# Designing a minibinder against a DUF4180 domain

The binder covers a mixed surface on a DUF4180 domain-containing protein from Bacteroidota. Two helical stretches and a strand of the target present aliphatic and aromatic side chains, bordered by charged residues and loops. All structures and binding changes described here are computed predictions, not laboratory measurements.

Target: MGDLYNQDFDSVVIHEKNIIPHFFDLKTGIAGEILQKFAQYRLPLVVIGDFSKYKSGSLEAFILESNKGRHINFRTSIAEALRQ

Starting design: SRMEMRAKVIEAIALVRELYEGGDYRSKAVNAVKDKVMGLLGEVVAELPEAEKKDFKKHAKEVKKNLEKAAKEQNPDYLLLVLADAVSAKRILN

Here is the predicted structure of the unmutated complex.
Amino acid sequence: MGDLYNQDFDSVVIHEKNIIPHFFDLKTGIAGEILQKFAQYRLPLVVIGDFSKYKSGSLEAFILESNKGRHINFRTSIAEALRQ
Amino acid sequence: SRMEMRAKVIEAIALVRELYEGGDYRSKAVNAVKDKVMGLLGEVVAELPEAEKKDFKKHAKEVKKNLEKAAKEQNPDYLLLVLADAVSAKRILN
């Protein structure tokens, strides 16, 4: 508790249930705007969830390629995300 | 102090995250968070050296704009844009 002011990581961590419906709707533009701003600011974005339930080949490819870098990552738990 | 300014931005970030995760995106709920967030950021602007105000104000302006859009459209996706600018504003204070 006394070390709250010593937090120094700058990543944004969110759960998939709050983002996925809009994230992959390429026609809305809002998901693209979100990704572009995180990229422009060089802010890591981590999405926590179970992505196996989404059976889209384009989504699976996007997750695989994204997870090769450290910009946008899809992880199953917060513990896994912090190790990276 | 710089640590106190960082703490205010961290509190603003926490308020936005709590709104996002809490699921109540009615305009009244979002505007209440907007008022608290913009108050905290305004205090930081008032304390910052003039040389650092420009970049911080740029992010604060984006935070305000996207909180207004989130409230108007009752749409939490704008809160992700808010988080991006709030964390970037915190980085200025690192």

The 94-residue binder lays helix 4 across this surface, with helix 1 beside the target's strand and helix 3 at the margin. Each trial makes substitutions in the template, meaning the best design so far, which changes only when a variant improves on it.

Trial 1. One would expect the Y78M, S88G variant to bind more weakly than the template. Binder Tyr78 rests on target Ile30, whereas methionine finds no steady partner. Gly88 replaces a serine that only grazes the target, yet nearby binder Arg91 loses several contacts. Glycine may loosen helix 4, though either substitution could be responsible.

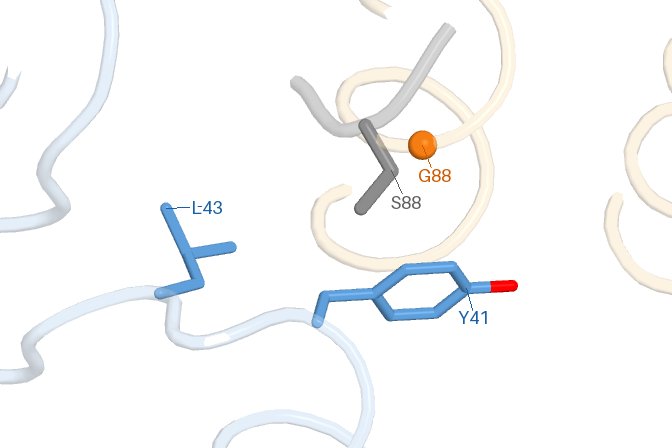
S88G near target Tyr41 and Leu43, with the old side chain gray, the new one orange and target residues blue. Dashes in these pictures mark polar contacts in a single prediction; a bond that most other predictions lack is treated as absent in the text.

Trial 2. Versus the template, the H59Y, L80E variant is probably a much weaker binder. No reliable bound structure emerges. In the template, binder His59 touches target Tyr41, and binder Leu80 sits among target Ile14, Ile19 and Ile34. Burying a carboxylate among isoleucines is costly, making L80E the likelier cause.

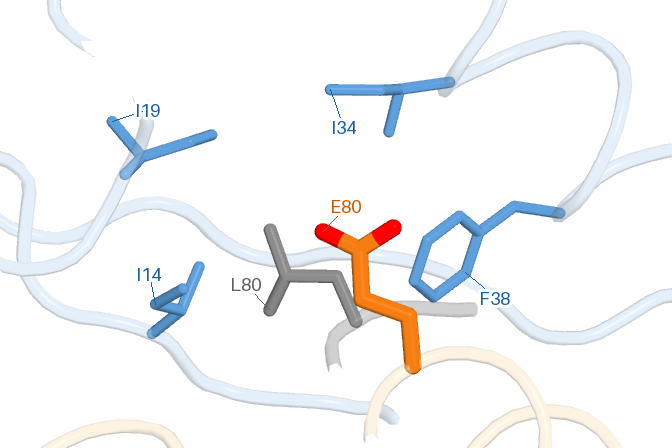
L80E with target Ile14, Ile19, Ile34 and Phe38.

Trial 3. Y78I, L81A vs. the template: weaker predicted binding. Binder Ile78 fails to hold target Ile30. Binder Leu81 spans target Glu33, Ile34 and Lys37, but alanine reaches only Lys37. Both smaller side chains give up packing, which plausibly explains the decline.

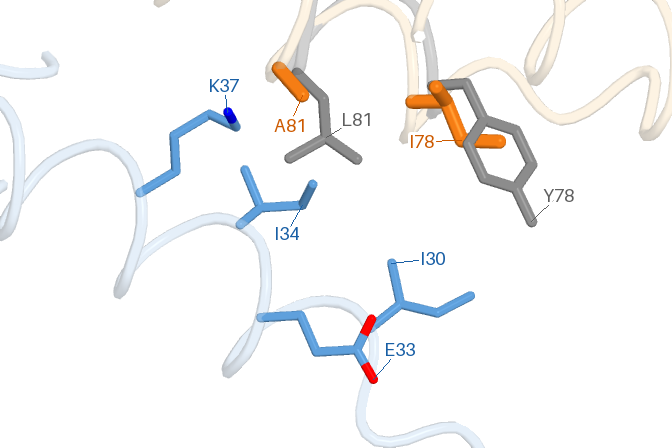
L81A and Y78I with target Ile30, Glu33, Ile34 and Lys37.

Trial 4. Here's what D85R and R91H do to this binder: they sharply lower predicted affinity. The variant has no dependable placement on the target. Binder Asp85 normally pairs with target Lys37, which arginine would probably repel. Binder Arg91 pairs with target Asp10 and hydrogen-bonds to the backbone of target Tyr41 and Arg42, a reach that histidine is unlikely to match.

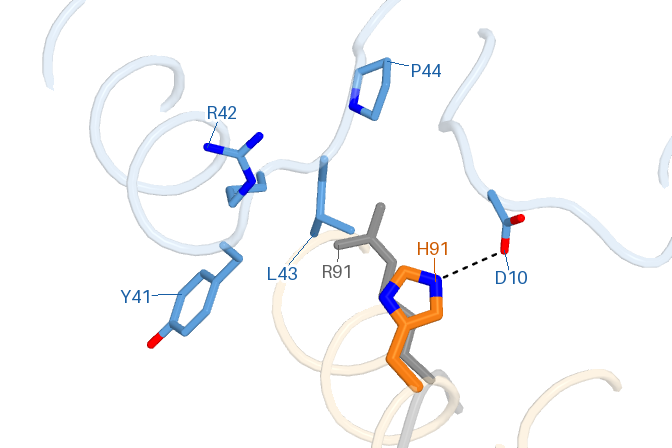
R91H with target Asp10, Tyr41, Arg42 and Leu43.

Trial 5. With D77K and D85S introduced, predicted affinity falls. Binder residue 77 trades packing on target His22 and Ile30 for a salt bridge to target Glu33. Binder Ser85 loses aspartate's salt bridge to target Lys37 and hydrogen bond to target Tyr41. The new charge pair, and fresh contacts from helix 1, apparently cannot compensate.

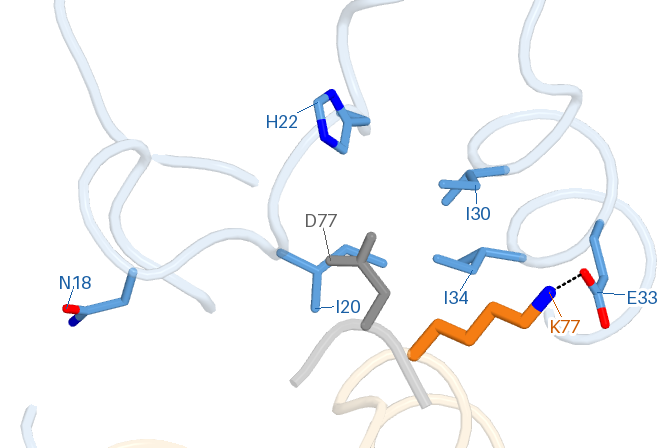
D77K with target His22, Ile30, Glu33 and Ile34.

Trial 6. One would expect the L81F, V87K variant to bind less tightly than the template. Binder Phe81 touches the same residues as leucine, while binder Lys87 keeps target Leu43 and exchanges target Asp10 for Val12. Binder Tyr78 leaves target Ile30 and binder Lys90 loses its salt bridge, suggesting that the larger side chains disturb how helix 4 sits.

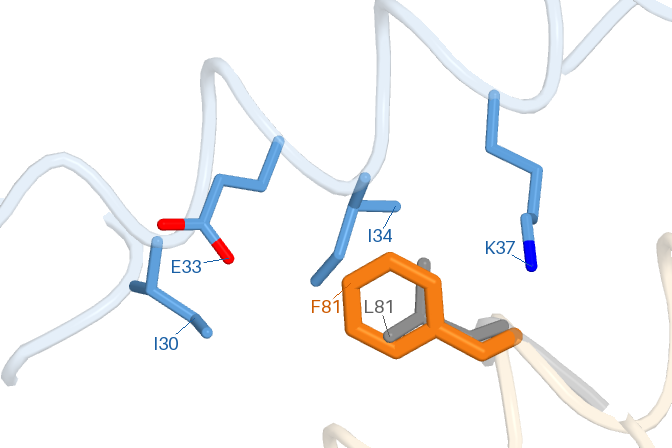
L81F with target Ile30, Glu33, Ile34 and Lys37.

Trial 7. Versus the template, the I10K, R17Y, D77L variant is probably a much stronger binder. Where aspartate touched only target His22 and Ile30, binder Leu77 also reaches Ile19, Phe23 and Ile34, filling a largely hydrophobic pocket. Binder Tyr17 retains arginine's hydrogen bond to the target Val13 backbone and adds packing on target Tyr5 and Ile14. Binder Tyr20 gains backbone hydrogen bonds to target His15 and Glu16, while binder residue 10 has no steady contact before or after. The gain likely reflects better burial, although no substitution is tested alone. This variant becomes the template.

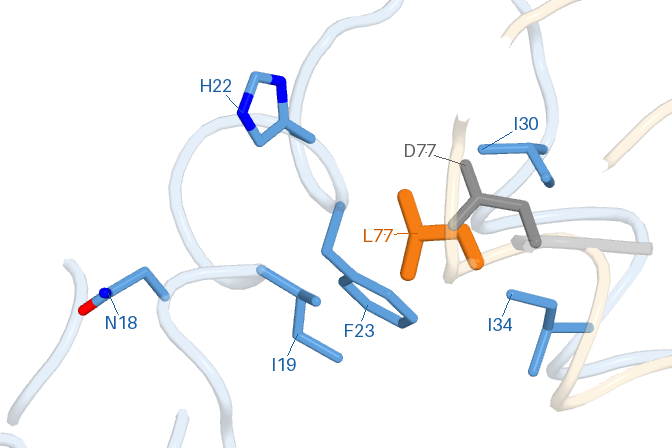
D77L with target Ile19, His22, Phe23, Ile30 and Ile34.

Trial 8. E21M, V87M vs. the template: much weaker predicted binding. Binder Glu21 hydrogen-bonds to both the side chain and backbone of target His15, which methionine merely brushes. Neighboring binder Tyr20 also lets go of His15. Binder Met87 spreads over more of the target than valine, from Phe9 to Val12, but extra contact seems a poor exchange for well-aligned hydrogen bonds.

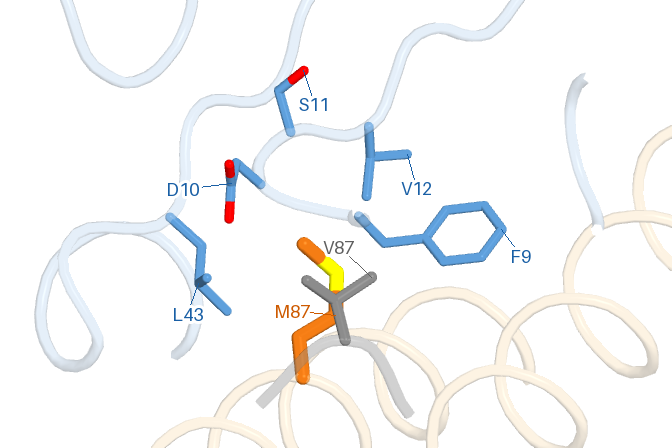
V87M with target Phe9, Asp10, Ser11, Val12 and Leu43.

Trial 9. Here's what I13M, E21A and R91N do to this binder: they lower predicted affinity. Binder Met13 gains target Phe9. However, binder Ala21 keeps only its backbone hydrogen bond to target Lys17, and binder Asn91 lacks arginine's bonds to target Asp10, Tyr41 and Arg42. Losing two polar anchors probably outweighs the added packing.

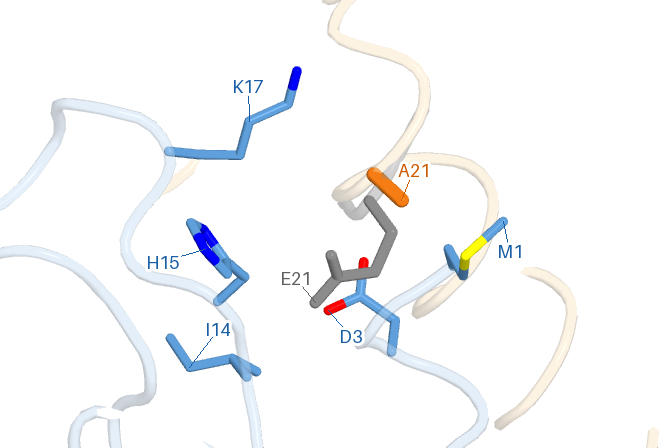
E21A with target Met1, Ile14, His15 and Lys17.

Trial 10. With Y17S, Y20E and V87M introduced, predicted affinity drops. Both binder tyrosines pack on target Ile14 and hydrogen-bond to nearby backbone. Their replacements manage only a hydrogen bond from Ser17 to target Asn6 and packing of Glu20 on target Ile19. Binder Met87 keeps valine's partners, so the missing rings are the more plausible explanation.

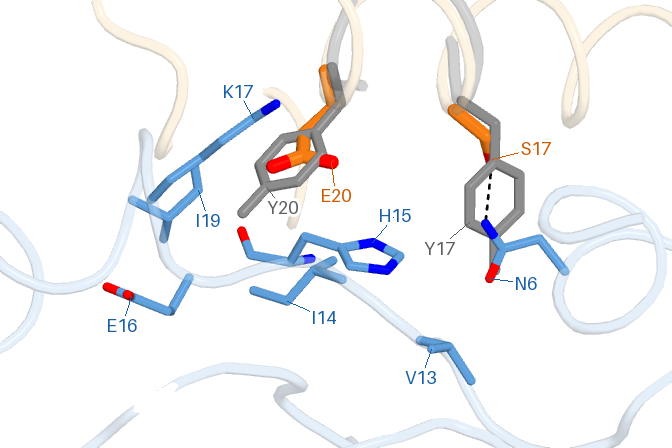
Y20E and Y17S with target Asn6, Val13, Ile14, His15, Glu16 and Ile19.

Trial 11. One would expect the L83I, S88A variant to bind more tightly than the template. The direct partners stay the same: target Val12 for binder residue 83 and target Tyr41 for binder residue 88. Elsewhere, binder Leu80 gains target Phe38 and binder Lys90 pairs with target Asp8. Alanine favors helices more than serine does, and isoleucine may adjust the fit, but the contacts do not settle the cause. Both substitutions are carried forward in the new template.

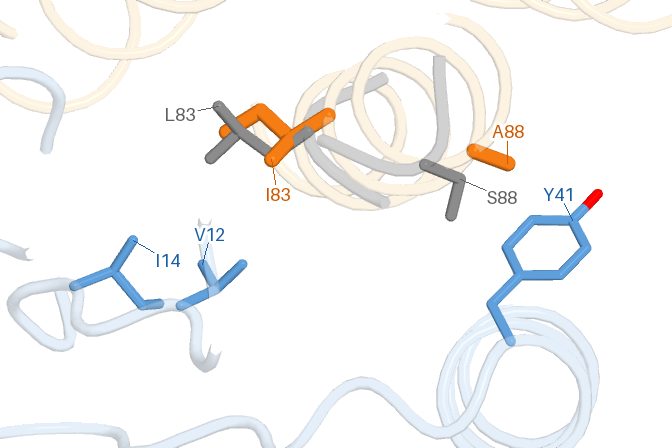
L83I and S88A with target Val12, Ile14 and Tyr41.

Trial 12. Versus the template, the A89L, K90M variant is probably about as good a binder. Binder residue 89 has no steady target contact in either form. Binder Met90 exchanges lysine's salt bridge to target Asp8 for packing on target Phe9, perhaps an even trade. The template stays.

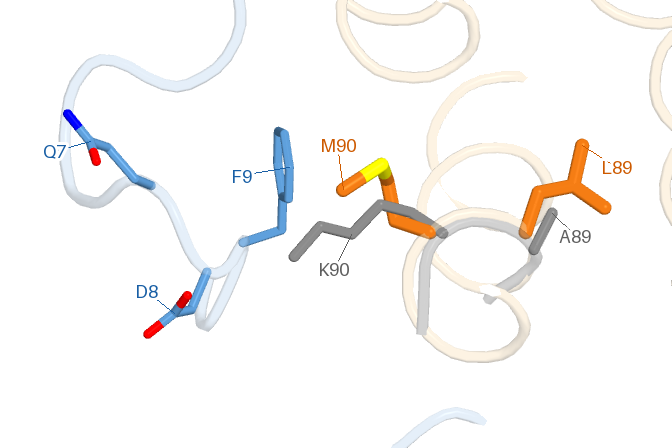
K90M and A89L with target Gln7, Asp8 and Phe9.

Trial 13. E21H, L77S, R91Q vs. the template: far weaker predicted binding. Binder Ser77 keeps target Ile19 and Ile30 but loses His22, Phe23 and Ile34. Binder His21 packs on target His15 without glutamate's hydrogen bonds, and binder Gln91 drops the bond to the target Tyr41 backbone. An underfilled pocket and the lost polar contacts may all contribute.

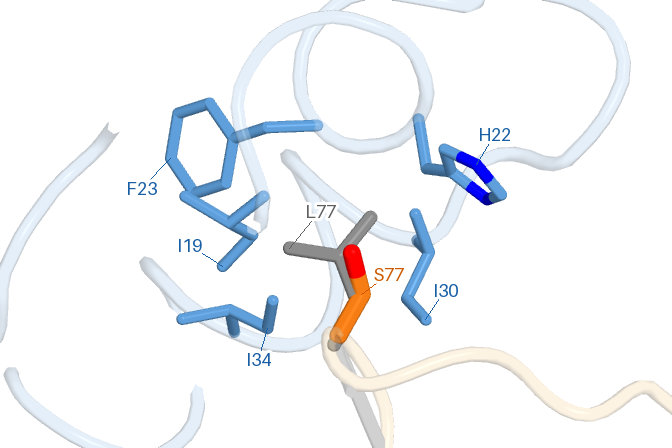
L77S with target Ile19, His22, Phe23, Ile30 and Ile34.

Trial 14. Here's what K10P, D85T and V87S do to this binder: they reduce predicted affinity. Binder Thr85 cannot form aspartate's salt bridge to target Lys37 and scarcely meets target Tyr41. Binder Ser87 keeps target Leu43 but loses Phe9. Binder residue 10 has little contact to lose, although proline could distort helix 1.

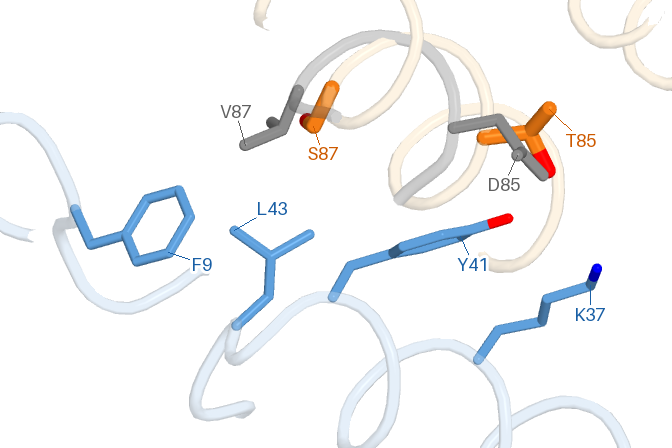
D85T and V87S with target Phe9, Lys37, Tyr41 and Leu43.

Trial 15. With Y17F, L77N and R91Y introduced, predicted affinity falls steeply. Binder Asn77, like serine, retains only target Ile19 and Ile30, strengthening the inference that this pocket needs a hydrophobic occupant. Binder Phe17 moves from target Met1 and Ile14 to Leu4, and binder Tyr91 hydrogen-bonds to target Asp10 instead of Tyr41, so these may share the cost.

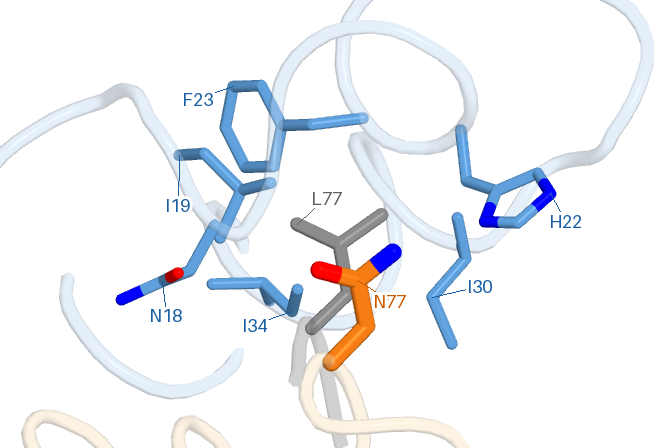
L77N with target Ile19, His22, Phe23, Ile30 and Ile34.

Trial 16. One would expect the E62D, K90M variant to bind about as tightly as the template. Shortening binder Glu62 removes a salt bridge to target Lys37 but also a close approach to like-charged target Glu33, and these effects may cancel. Binder Met90 again settles on target Phe9. Binder Asp85 loses target Tyr41 at no evident cost while keeping its salt bridge. The template is retained.

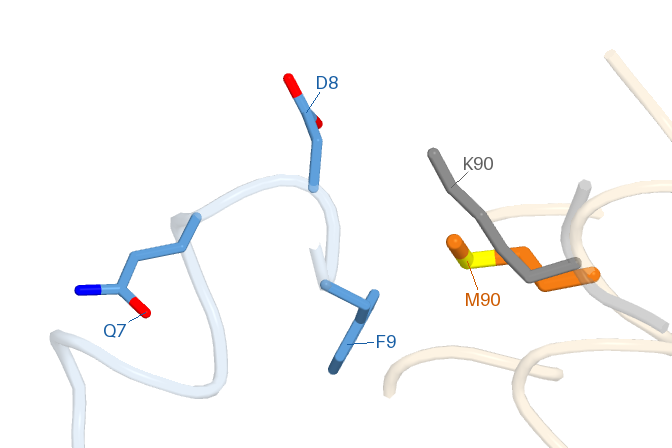
K90M with target Gln7, Asp8 and Phe9.

Trial 17. Versus the template, the A12G, K90M variant is probably an equally good binder. Neither alanine nor glycine at binder position 12 steadily touches the target, and Met90 repeats its exchange of target Asp8 for Phe9. Position 90 appears to accept either interaction, and the template is unchanged.

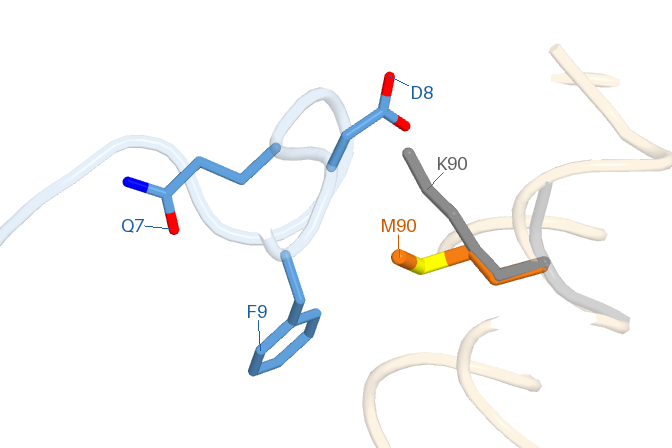
K90M beside target Gln7, Asp8 and Phe9.

Trial 18. Y20D, E62A, A88T vs. the template: much weaker predicted binding. Binder Asp20 loses tyrosine's packing on target Ile14, His15 and Lys17, along with its hydrogen bonds to target backbone. Binder Ala62 leaves the interface, while binder Thr88 still meets target Tyr41. Other helix 1 contacts also slip, pointing to Y20D as the likeliest cause.

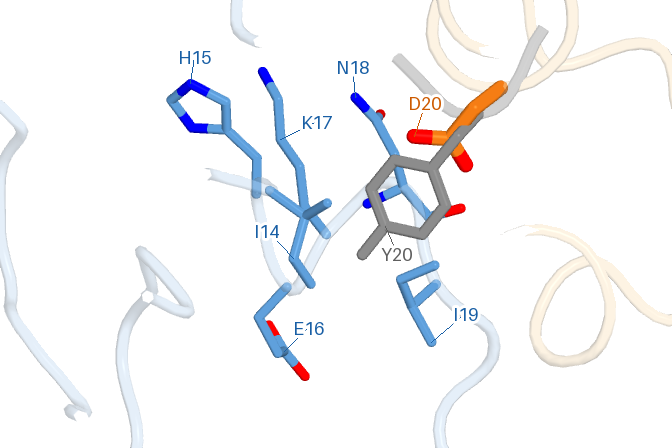
Y20D with target Ile14, His15, Glu16, Lys17, Asn18 and Ile19.

Trial 19. Here's what E21D and A84M do to this binder: they greatly lower predicted affinity. The shorter binder Asp21 hydrogen-bonds to target Tyr5 instead of His15. Binder Ala84 fits against target Lys37, Phe38 and Tyr41, whereas methionine swaps Tyr41 for Ile34. Binder Leu77 and Leu80 each lose a contact, so the added bulk may be wedging helix 4 out of position.

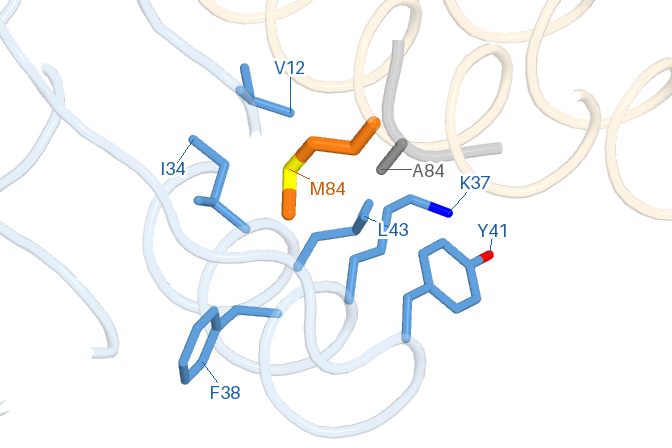
A84M with target Val12, Ile34, Lys37, Phe38, Tyr41 and Leu43.

The best design overall comes from trial 11 and carries I10K, R17Y, D77L, L83I and S88A. It is predicted to bind far more strongly than the starting design, with a confidently modelled interface.

Final design: SRMEMRAKVKEAIALVYELYEGGDYRSKAVNAVKDKVMGLLGEVVAELPEAEKKDFKKHAKEVKKNLEKAAKEQNPLYLLLVIADAVAAKRILN

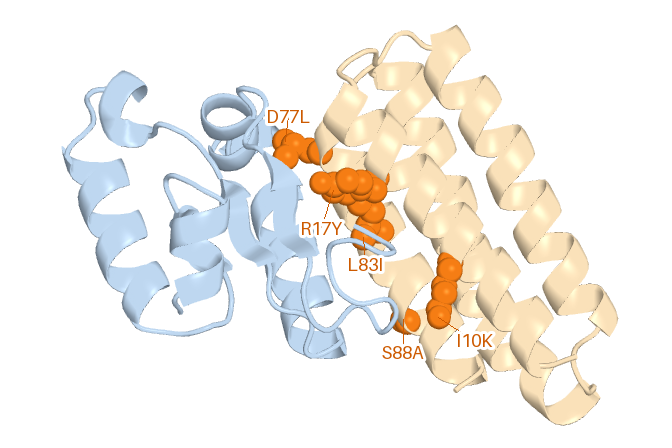
The whole final complex, with the target pale blue, the binder pale orange and side chains that differ from the start as orange spheres.

The predictions favor a closely fitted hydrophobic face on binder helix 4, though every preference is inferred from combined substitutions. Leu77 fills the target pocket around Ile19, Phe23, Ile30 and Ile34, supported by binder Tyr78, Leu80 and Leu81. Binder Ile83 meets target Val12, and binder Val87 meets target Phe9 and Leu43. Small alanines at binder positions 84 and 88 suit the approach to target Tyr41.

Around this core, the predictions favor binder Tyr17 and Tyr20 over target Ile14, a full-length glutamate at binder position 21 for target His15, binder Asp85 opposite target Lys37, and binder Arg91 reaching the target Tyr41 backbone. Binder positions 12, 89 and 90 tolerate the changes tried, as does aspartate at 62. The changes to avoid are polar or charged side chains at binder positions 77 and 80, extra bulk at 84, loss of the helix 1 tyrosines, and any replacement that breaks the polar contacts of 21, 85 or 91.